An RNA polymerase sigma factor poses a mixed chemical problem at the site considered here. Its helices expose leucine, isoleucine, valine and phenylalanine side chains interspersed with arginines, while a neighbouring loop offers backbone groups for hydrogen bonding. A binder has to reconcile oily and charged surfaces at close quarters.

The target sequence: MRDMMLAAIPRLRAFAISLCGNVDRADDLVQETLLRALAHMDAFRPGSMIAWLITILRNVFLTEWRKQRWEIPDADGSHAAKLASPPAQTGGLEFGQLLEALARLPLDQREPLILVSVSGLSYQQAAKICECAVGTVKSRVHRGRVRLAELLSIESGE

The starting design, a helical minibinder of 66 residues: SLEDDATKVDLGQKLYFLYFQYDISGDREYLREIARIVREEPNEDIKRFLEDVYREIMRRVREREQ

Here is the predicted structure of the unmutated complex.
Amino acid sequence: MRDMMLAAIPRLRAFAISLCGNVDRADDLVQETLLRALAHMDAFRPGSMIAWLITILRNVFLTEWRKQRWEIPDADGSHAAKLASPPAQTGGLEFGQLLEALARLPLDQREPLILVSVSGLSYQQAAKICECAVGTVKSRVHRGRVRLAELLSIESGE
Amino acid sequence: SLEDDATKVDLGQKLYFLYFQYDISGDREYLREIARIVREEPNEDIKRFLEDVYREIMRRVREREQ
Repeated sequence: MRDMMLAAIPRLRAFAISLCGNVDRADDLVQETLLRALAHMDAFRPGSMIAWLITILRNVFLTEWRKQRWEIPDADGSHAAKLASPPAQTGGLEFGQLLEALARLPLDQREPLILVSVSGLSYQQAAKICECAVGTVKSRVHRGRVRLAELLSIESGE
Repeated sequence: SLEDDATKVDLGQKLYFLYFQYDISGDREYLREIARIVREEPNEDIKRFLEDVYREIMRRVREREQ
């Protein structure tokens, strides 16, 4: 059981960073998620460990996000994306560039995209988590990929 | 060990982001970088962990390219 949870942490952390755009905040979300999962592990064990953990993390994130909506003192909060290290020129697409572009996607495109592309969930699993139709998830993932490629100055698969 | 576990998380996360970079760009060089990181890992316990990550990533690659 511990081994299954350890195996899921890299994907969970990658999802949290992609969602938040801030490594410190993402690490706090991962920690809270794992604490909640451990408290309920023997009572709730879905067939997909990663899908279960992401559901918990998303609920924690959205609760915090809703509390902050009416008081947004600054667009980037306590840690600005421009404070991130300049992207290295290895491989063309750098981690910092990816995070900056993800932060510019609307949440309703960002979330379905990273559920599928980062977390590896099926469209059906992502649709259940996002509480929308499978067709809506597919459309949002497609538009998210196109918009992300545009923000990153990449030719979008043609 | 705790230090190995932290390294597994850090490297595993890096591999998933390299996959995401491949997924967005279509550039297979990111897949080669994933394979290189796993192949060159000197710590056998960490390497076994990364091999599991690599297998999951390659399942996604096959599904995407089908």

All structures and changes in binding described here were computed, not measured. Each variant was made from the best design up to that point, called the baseline, and compared with it. Mutations always refer to the binder.

## Variant 1

Phe17Leu and Arg60Phe were made together. Phe17 had rested on target Ala14, Ile17 and Phe95. Arg60 had hydrogen-bonded to the backbone of target Val118 and Ser119, close to the like charge of Arg11.

The variant's predicted grip on the target tightened, and it became the baseline. Leu17 kept the same partners, Phe60 lay against target Ser119 and Gly120, and binder Phe20, Gln21 and Ile24 found new nonpolar contacts. The smaller leucine may have let the helix settle, or removing a charge repulsion may have helped.

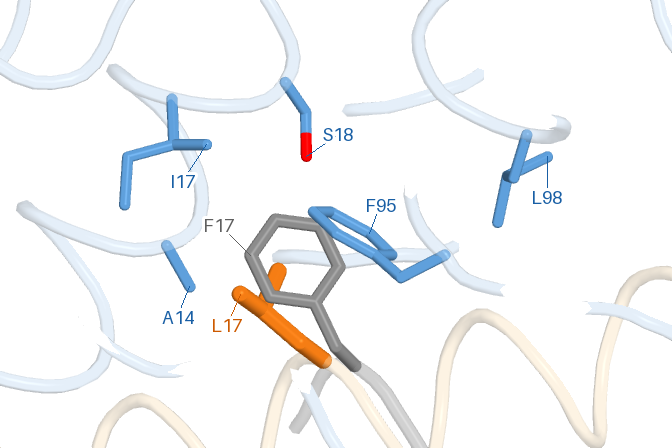
Phe17Leu, with the old side chain gray and the new one orange, beside target Ala14, Ile17 and Phe95 in blue. In every panel, a dashed line is a polar contact in that particular model; the text counts only contacts that most of the models share.

## Variant 2

Glu29Ser changed a residue touching target Thr90, and Phe60Leu replaced the ring lying against target Ser119 and Gly120.

With these mutations, the computed affinity stayed about where it was, and the baseline was retained. Ser29 added a hydrogen bond to the backbone of target Gly91, while Leu60 touched only Gly120. Small gains and losses may have cancelled.

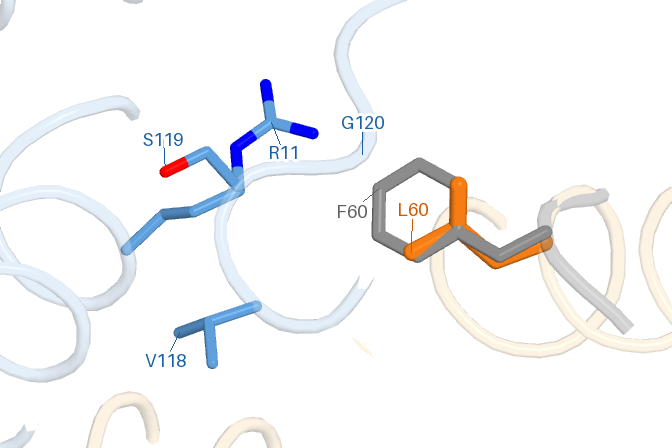
Phe60Leu beside target Val118, Ser119 and Gly120.

## Variant 3

Tyr30Gly was paired with Glu56Trp. Tyr30 had lain along the target loop, hydrogen-bonding to the backbone of Thr90 and Leu93, and Glu56 had formed a salt bridge with target Arg11.

Introducing the pair greatly decreased the predicted affinity, and no reliable binding arrangement emerged. Glycine removes the ring and tends to destabilize helices, which makes it a plausible cause, although the bulky tryptophan could have contributed.

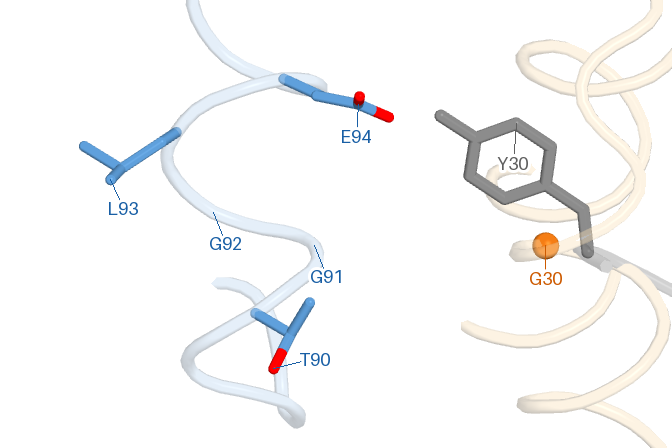
Tyr30Gly beside target residues Thr90 to Glu94.

## Variant 4

Leu17Val altered the contact with target Ala14, Ile17 and Phe95, and Phe49Ile the contact with target Leu6, Ala7 and Pro10.

The modelled grip loosened sharply, and the binder could not be placed with confidence. Both replacements are smaller and branch next to the backbone, so either may have failed to reach its nonpolar patch.

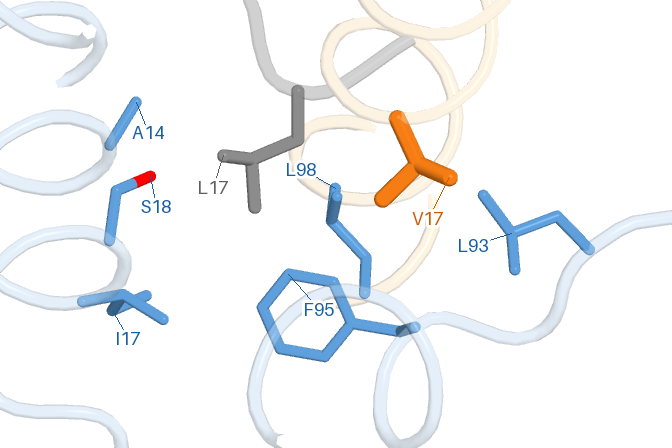
Leu17Val facing target Ala14, Ile17 and Phe95.

## Variant 5

Phe20Met and Ile24Leu changed successive turns of the first helix. Phe20 had nestled among target Leu98, Leu102, Ile114, Ser117 and Val118, and Ile24 against target Leu93, Leu98 and Leu148.

With both mutations, the predicted affinity fell steeply. Met20 no longer reached Ile114 or Ser117, and Leu24 lost Leu93. Since both positions remained hydrophobic, the result suggested that this surface discriminated by shape.

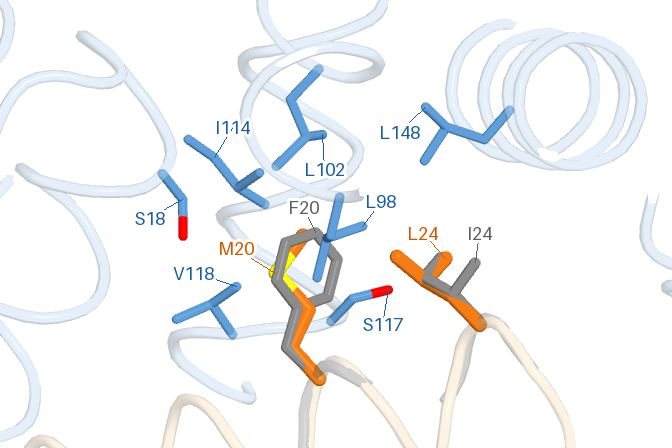
Phe20Met and Ile24Leu among target Leu98, Leu102, Ile114, Val118 and Leu148.

## Variant 6

Asp52Lys reversed the charge of a residue with no persistent target contact. Arg64Lys replaced one that had hydrogen-bonded to the backbone of target Val116, near Arg145.

Introducing the lysines left the expected affinity essentially unchanged, and neither was carried forward. Lys52 made no lasting contact, while Lys64 lost the hydrogen bond and remained near the target's positive charge. That bond apparently contributed little.

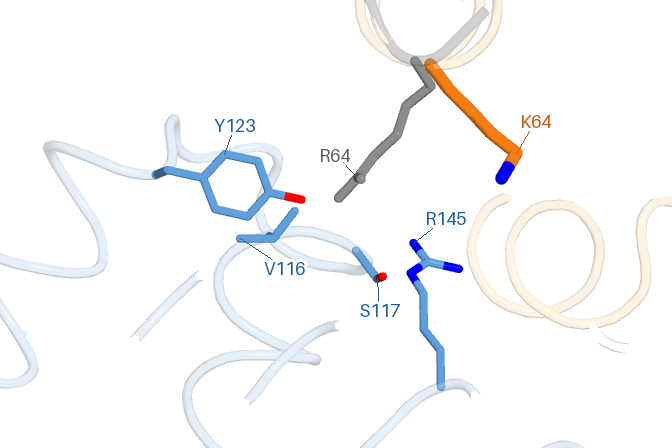
Arg64Lys near target Val116 and Arg145.

## Variant 7

Asp23Thr and Asp27Leu removed two carboxylates. Asp23 had made a salt bridge with target Arg145 and a hydrogen bond to Ser117, whereas Asp27, in a binder loop, had only grazed target Gly91 and Gly92.

The predicted grip became far weaker, with no dependable model of the complex. Loss of the Asp23 ion pair was the likelier cause, since neutral threonine cannot balance an arginine, but it was not tested alone.

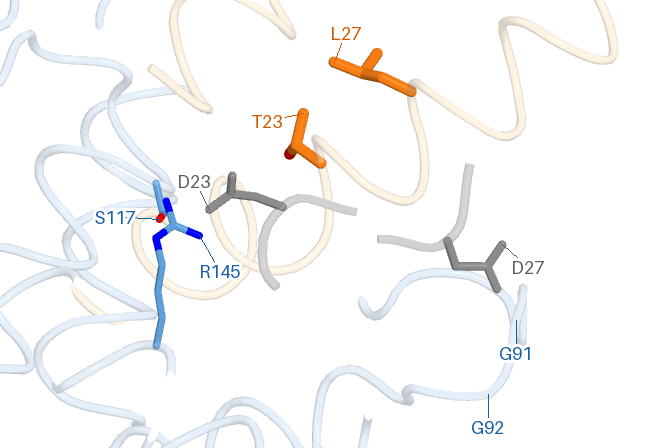
Asp23Thr and Asp27Leu, laid onto the baseline pose, near target Gly91, Gly92, Ser117 and Arg145.

## Variant 8

Asp10Leu removed a salt bridge to target Arg13, and Phe20Met again replaced the ring seated between target Leu98, Ile114 and their neighbours.

With this pair, the computed affinity fell substantially. Leu10 only brushed Arg13, and Met20 once more missed Ile114 and Ser117. The recurring gap implicated methionine, although the broken salt bridge may have added to the cost.

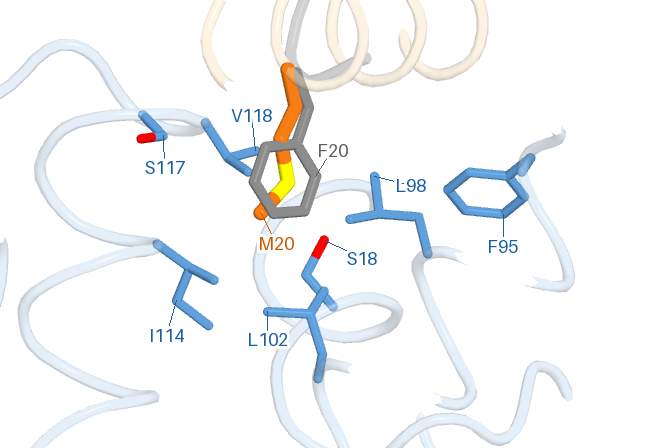
Phe20Met among target Leu98, Leu102, Ile114, Ser117 and Val118.

## Variant 9

Gly12Met added a side chain where the binder had just skimmed target Pro10. Phe20Thr put a small polar residue into the hydrophobic cluster around target Leu102 and Val118.

Introducing them severely decreased the predicted affinity and left the binder's placement uncertain. Threonine probably could not fill the space vacated by the ring, and Met12 may have crowded the interface.

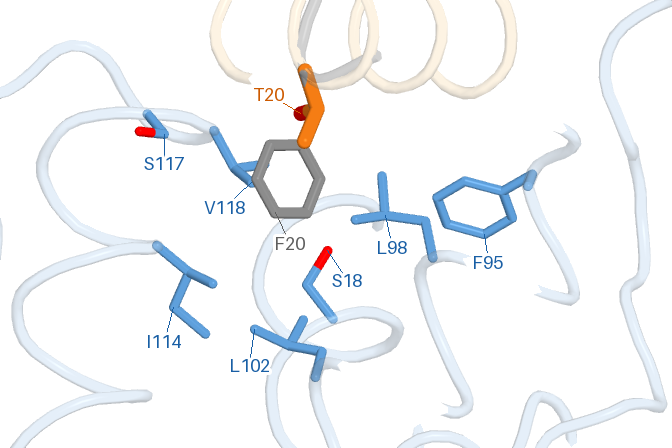
Phe20Thr, laid onto the baseline pose, facing target Leu98, Leu102 and Val118.

## Variant 10

Ile24Met changed the residue lying on target Leu93, Leu98 and Leu148, and Phe49Val shortened the one covering target Leu6, Ala7 and Pro10.

The modelled grip loosened greatly. Met24 touched target Arg145 and Leu148 but left the other leucines, and Val49 made no stable contact. Binder Phe20 also slipped off target Ile114. Poorer packing at both ends of the interface probably accounted for the loss.

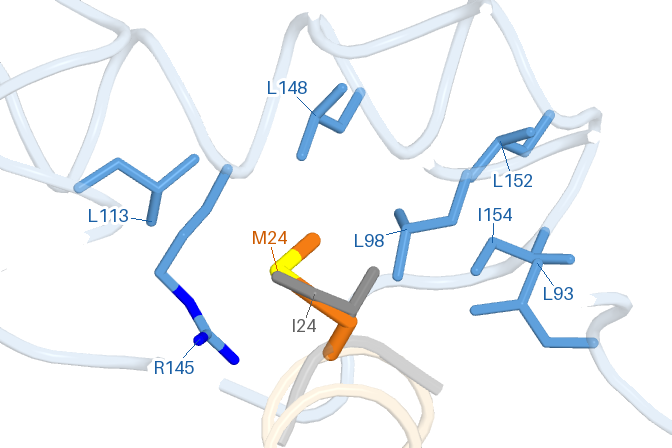
Ile24Met near target Leu93, Leu98, Arg145 and Leu148.

## Variant 11

Gln13Thr was combined with the reversion Phe60Arg. Binder Gln13 had hydrogen-bonded to target Arg13 and touched Pro10, Ala14 and Ile17; Phe60 had lain on target Ser119 and Gly120.

With these mutations, the predicted affinity rose, and the variant became the baseline. Thr13 kept the hydrogen bond and packed against only Arg13 and Ala14. Arg60 bonded to the backbone of target Ser117, Val118 and Ser119, although binder Glu56 lost its salt bridge to target Arg11.

Threonine may have secured the same bond with less flexibility to surrender, and arginine is well suited to backbone carbonyls. Its return also hinted that variant 1 owed more to Leu17 than to Phe60.

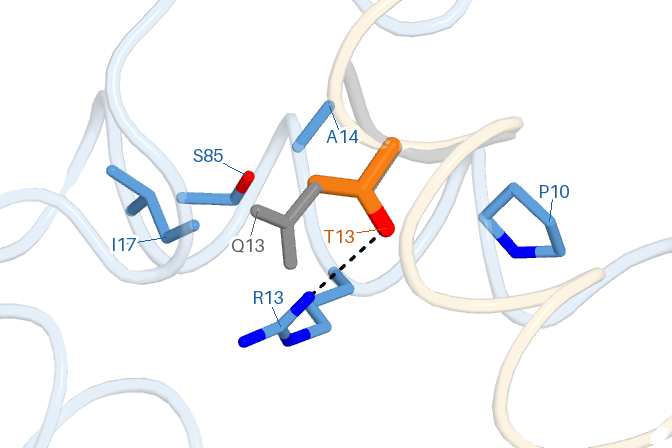
Gln13Thr beside target Pro10, Arg13, Ala14 and Ile17.

## Variant 12

Thr13Leu and Arg60Leu replaced the side chains that had hydrogen-bonded to target Arg13 and to the target backbone from Ser117 to Ser119.

Introducing the leucines decreased the expected affinity by a wide margin, and no trustworthy pose was found. A leucine side chain can make none of those bonds. Because Leu60 had been tolerated in variant 2, albeit in place of phenylalanine, suspicion fell more on Leu13.

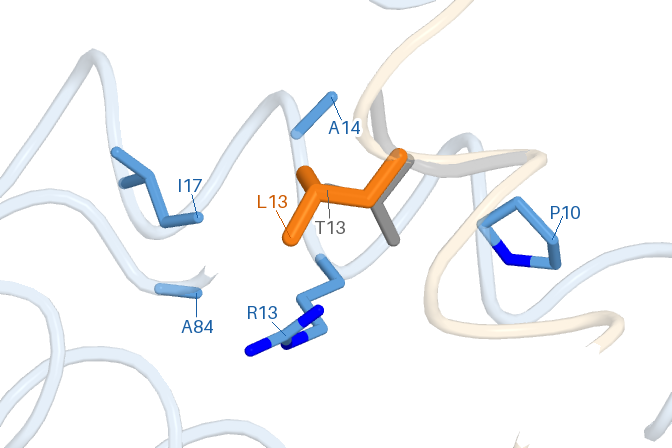
Thr13Leu, laid onto the baseline pose, beside target Arg13, Ala14 and Ile17.

## Variant 13

Gly12Ile enlarged the residue skimming target Pro10, while Thr13Gln restored the original side chain opposite target Arg13 and Ala14.

The predicted grip slackened drastically, leaving no well-defined complex. Gln13 had been compatible with docking in earlier designs, so the likelier difficulty was a branched side chain where glycine had needed no room.

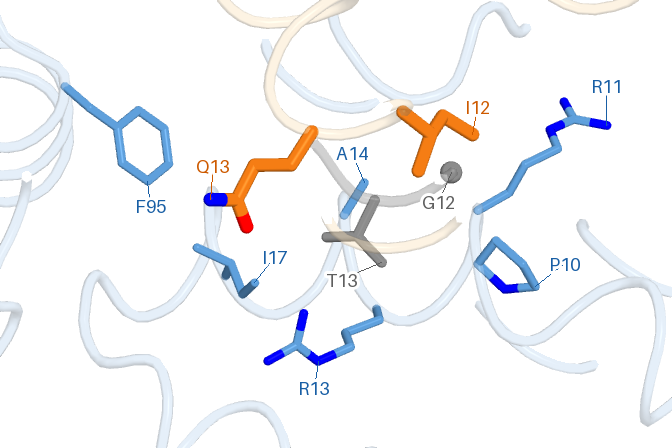
Thr13Gln and Gly12Ile near target Pro10, Arg11, Arg13 and Ala14.

## Variant 14

Thr13Gln, facing target Arg13, was now paired with Asp23Glu, which lengthened the acid engaging target Ser117 and Arg145.

With this combination, the computed affinity fell. Gln13 regained its former contacts, and Glu23 kept the salt bridge and the bond to Ser117. However, backbone hydrogen bonds were lost between binder position 23 and target Arg145, and between binder Tyr30 and target Leu93. Either longer side chain may have disturbed the binder's seating.

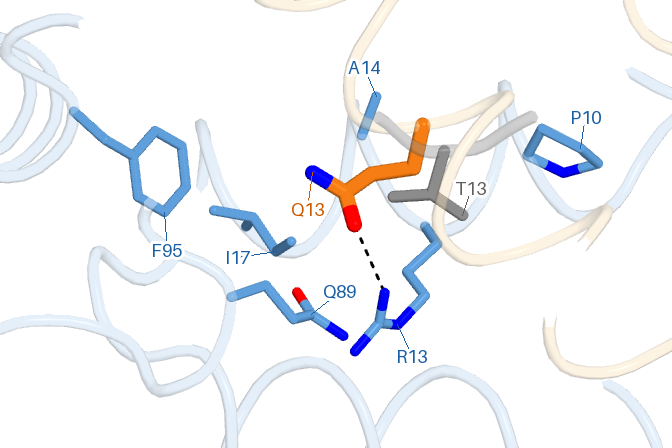
Thr13Gln beside target Pro10, Arg13, Ala14 and Ile17.

## Variant 15

Phe20Asn put an amide in place of the ring among target Leu98, Leu102, Ile114 and Val118. Arg64Ile removed a positive charge near target Arg145.

Introducing both sharply decreased the predicted affinity, and the binder had no convincing placement. Burying a short polar group among hydrocarbons probably cost more than any relief of repulsion could repay.

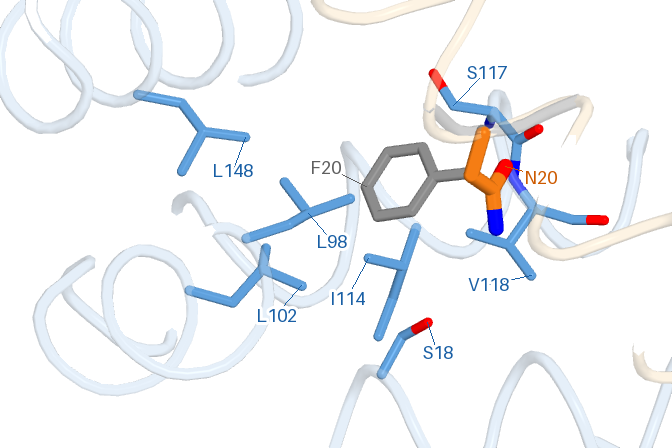
Phe20Asn, laid onto the baseline pose, among target Leu98, Leu102, Ile114 and Val118.

## Variant 16

Leu2Tyr changed a residue in glancing contact with target Arg2, and Glu29Asp shortened one touching target Thr90.

The modelled grip neither tightened nor loosened appreciably, so the baseline stood. Neither new residue held a steady contact, suggesting that these peripheral interactions were dispensable.

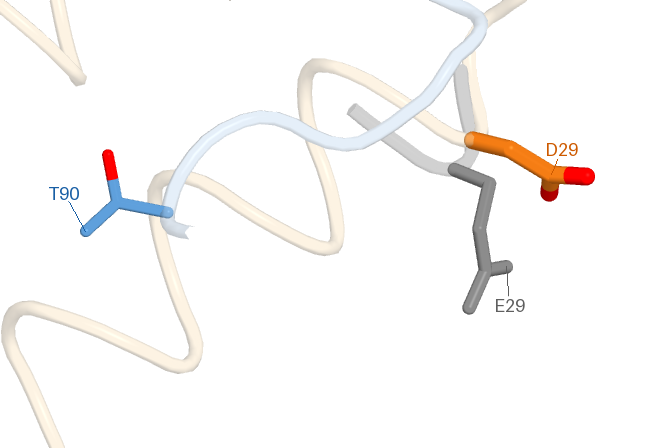
Glu29Asp near target Thr90.

## Variant 17

Leu18Phe enlarged a residue resting on target Pro87. Phe49Pro removed the third helix's ring from target Leu6, Ala7 and Pro10.

With these mutations, the predicted affinity fell. Neither new side chain kept a lasting contact, and the binder shifted: its Val9 moved from target Ile9 to Val23, and its Lys8 paired with target Asp24. Proline may have distorted the helix as well as uncovering the patch, though a role for Phe18 could not be excluded.

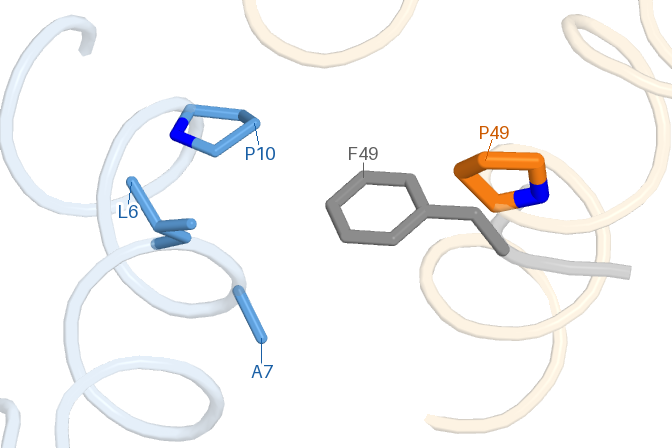
Phe49Pro opposite target Leu6, Ala7 and Pro10.

## The design and its interface

Variant 11 was the best overall, with a confidently modelled interface and a predicted affinity far above that of the start. Because position 60 had reverted, it carried only Phe17Leu and Gln13Thr.

Its sequence: SLEDDATKVDLGTKLYLLYFQYDISGDREYLREIARIVREEPNEDIKRFLEDVYREIMRRVREREQ

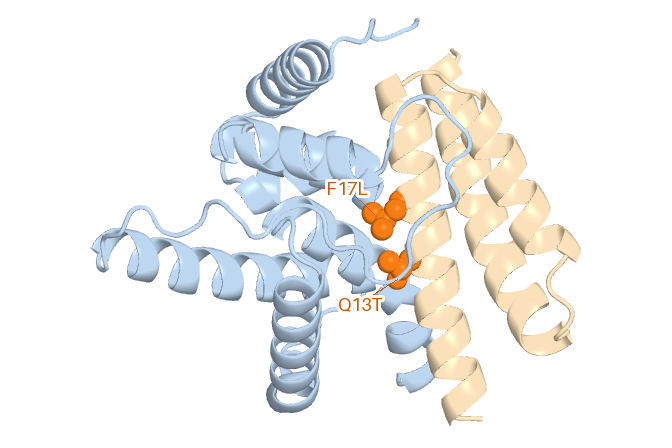
The final complex, with the target pale blue, the binder pale orange, and the Gln13Thr and Phe17Leu side chains as orange spheres.

The predictions favored a binder whose first helix presented closely fitted nonpolar side chains: leucine at 17 against target Ala14 and Phe95, phenylalanine at 20 reaching target Ile114, and isoleucine at 24 spanning target Leu93, Leu98 and Leu148. Aromatic residues on the other helices extended the interface, Tyr30 along the target loop and Phe49 over target Leu6, Ala7 and Pro10. Every variant that replaced Phe20 or Phe49 lost predicted affinity, although each carried a second mutation.

Around this core, the predictions favored compact polar partners for the target's arginines: binder Asp10 and Thr13 for Arg13, and binder Asp23 for Arg145 and nearby Ser117. Binder Arg60 supplied hydrogen bonds to the target backbone, while positions 2, 29, 52 and 64 tolerated some change. On this computed evidence, the changes to avoid were shrinking the aromatic anchors, stripping away those polar partners, adding bulk at Gly12, and assuming that one hydrophobic shape could stand in for another.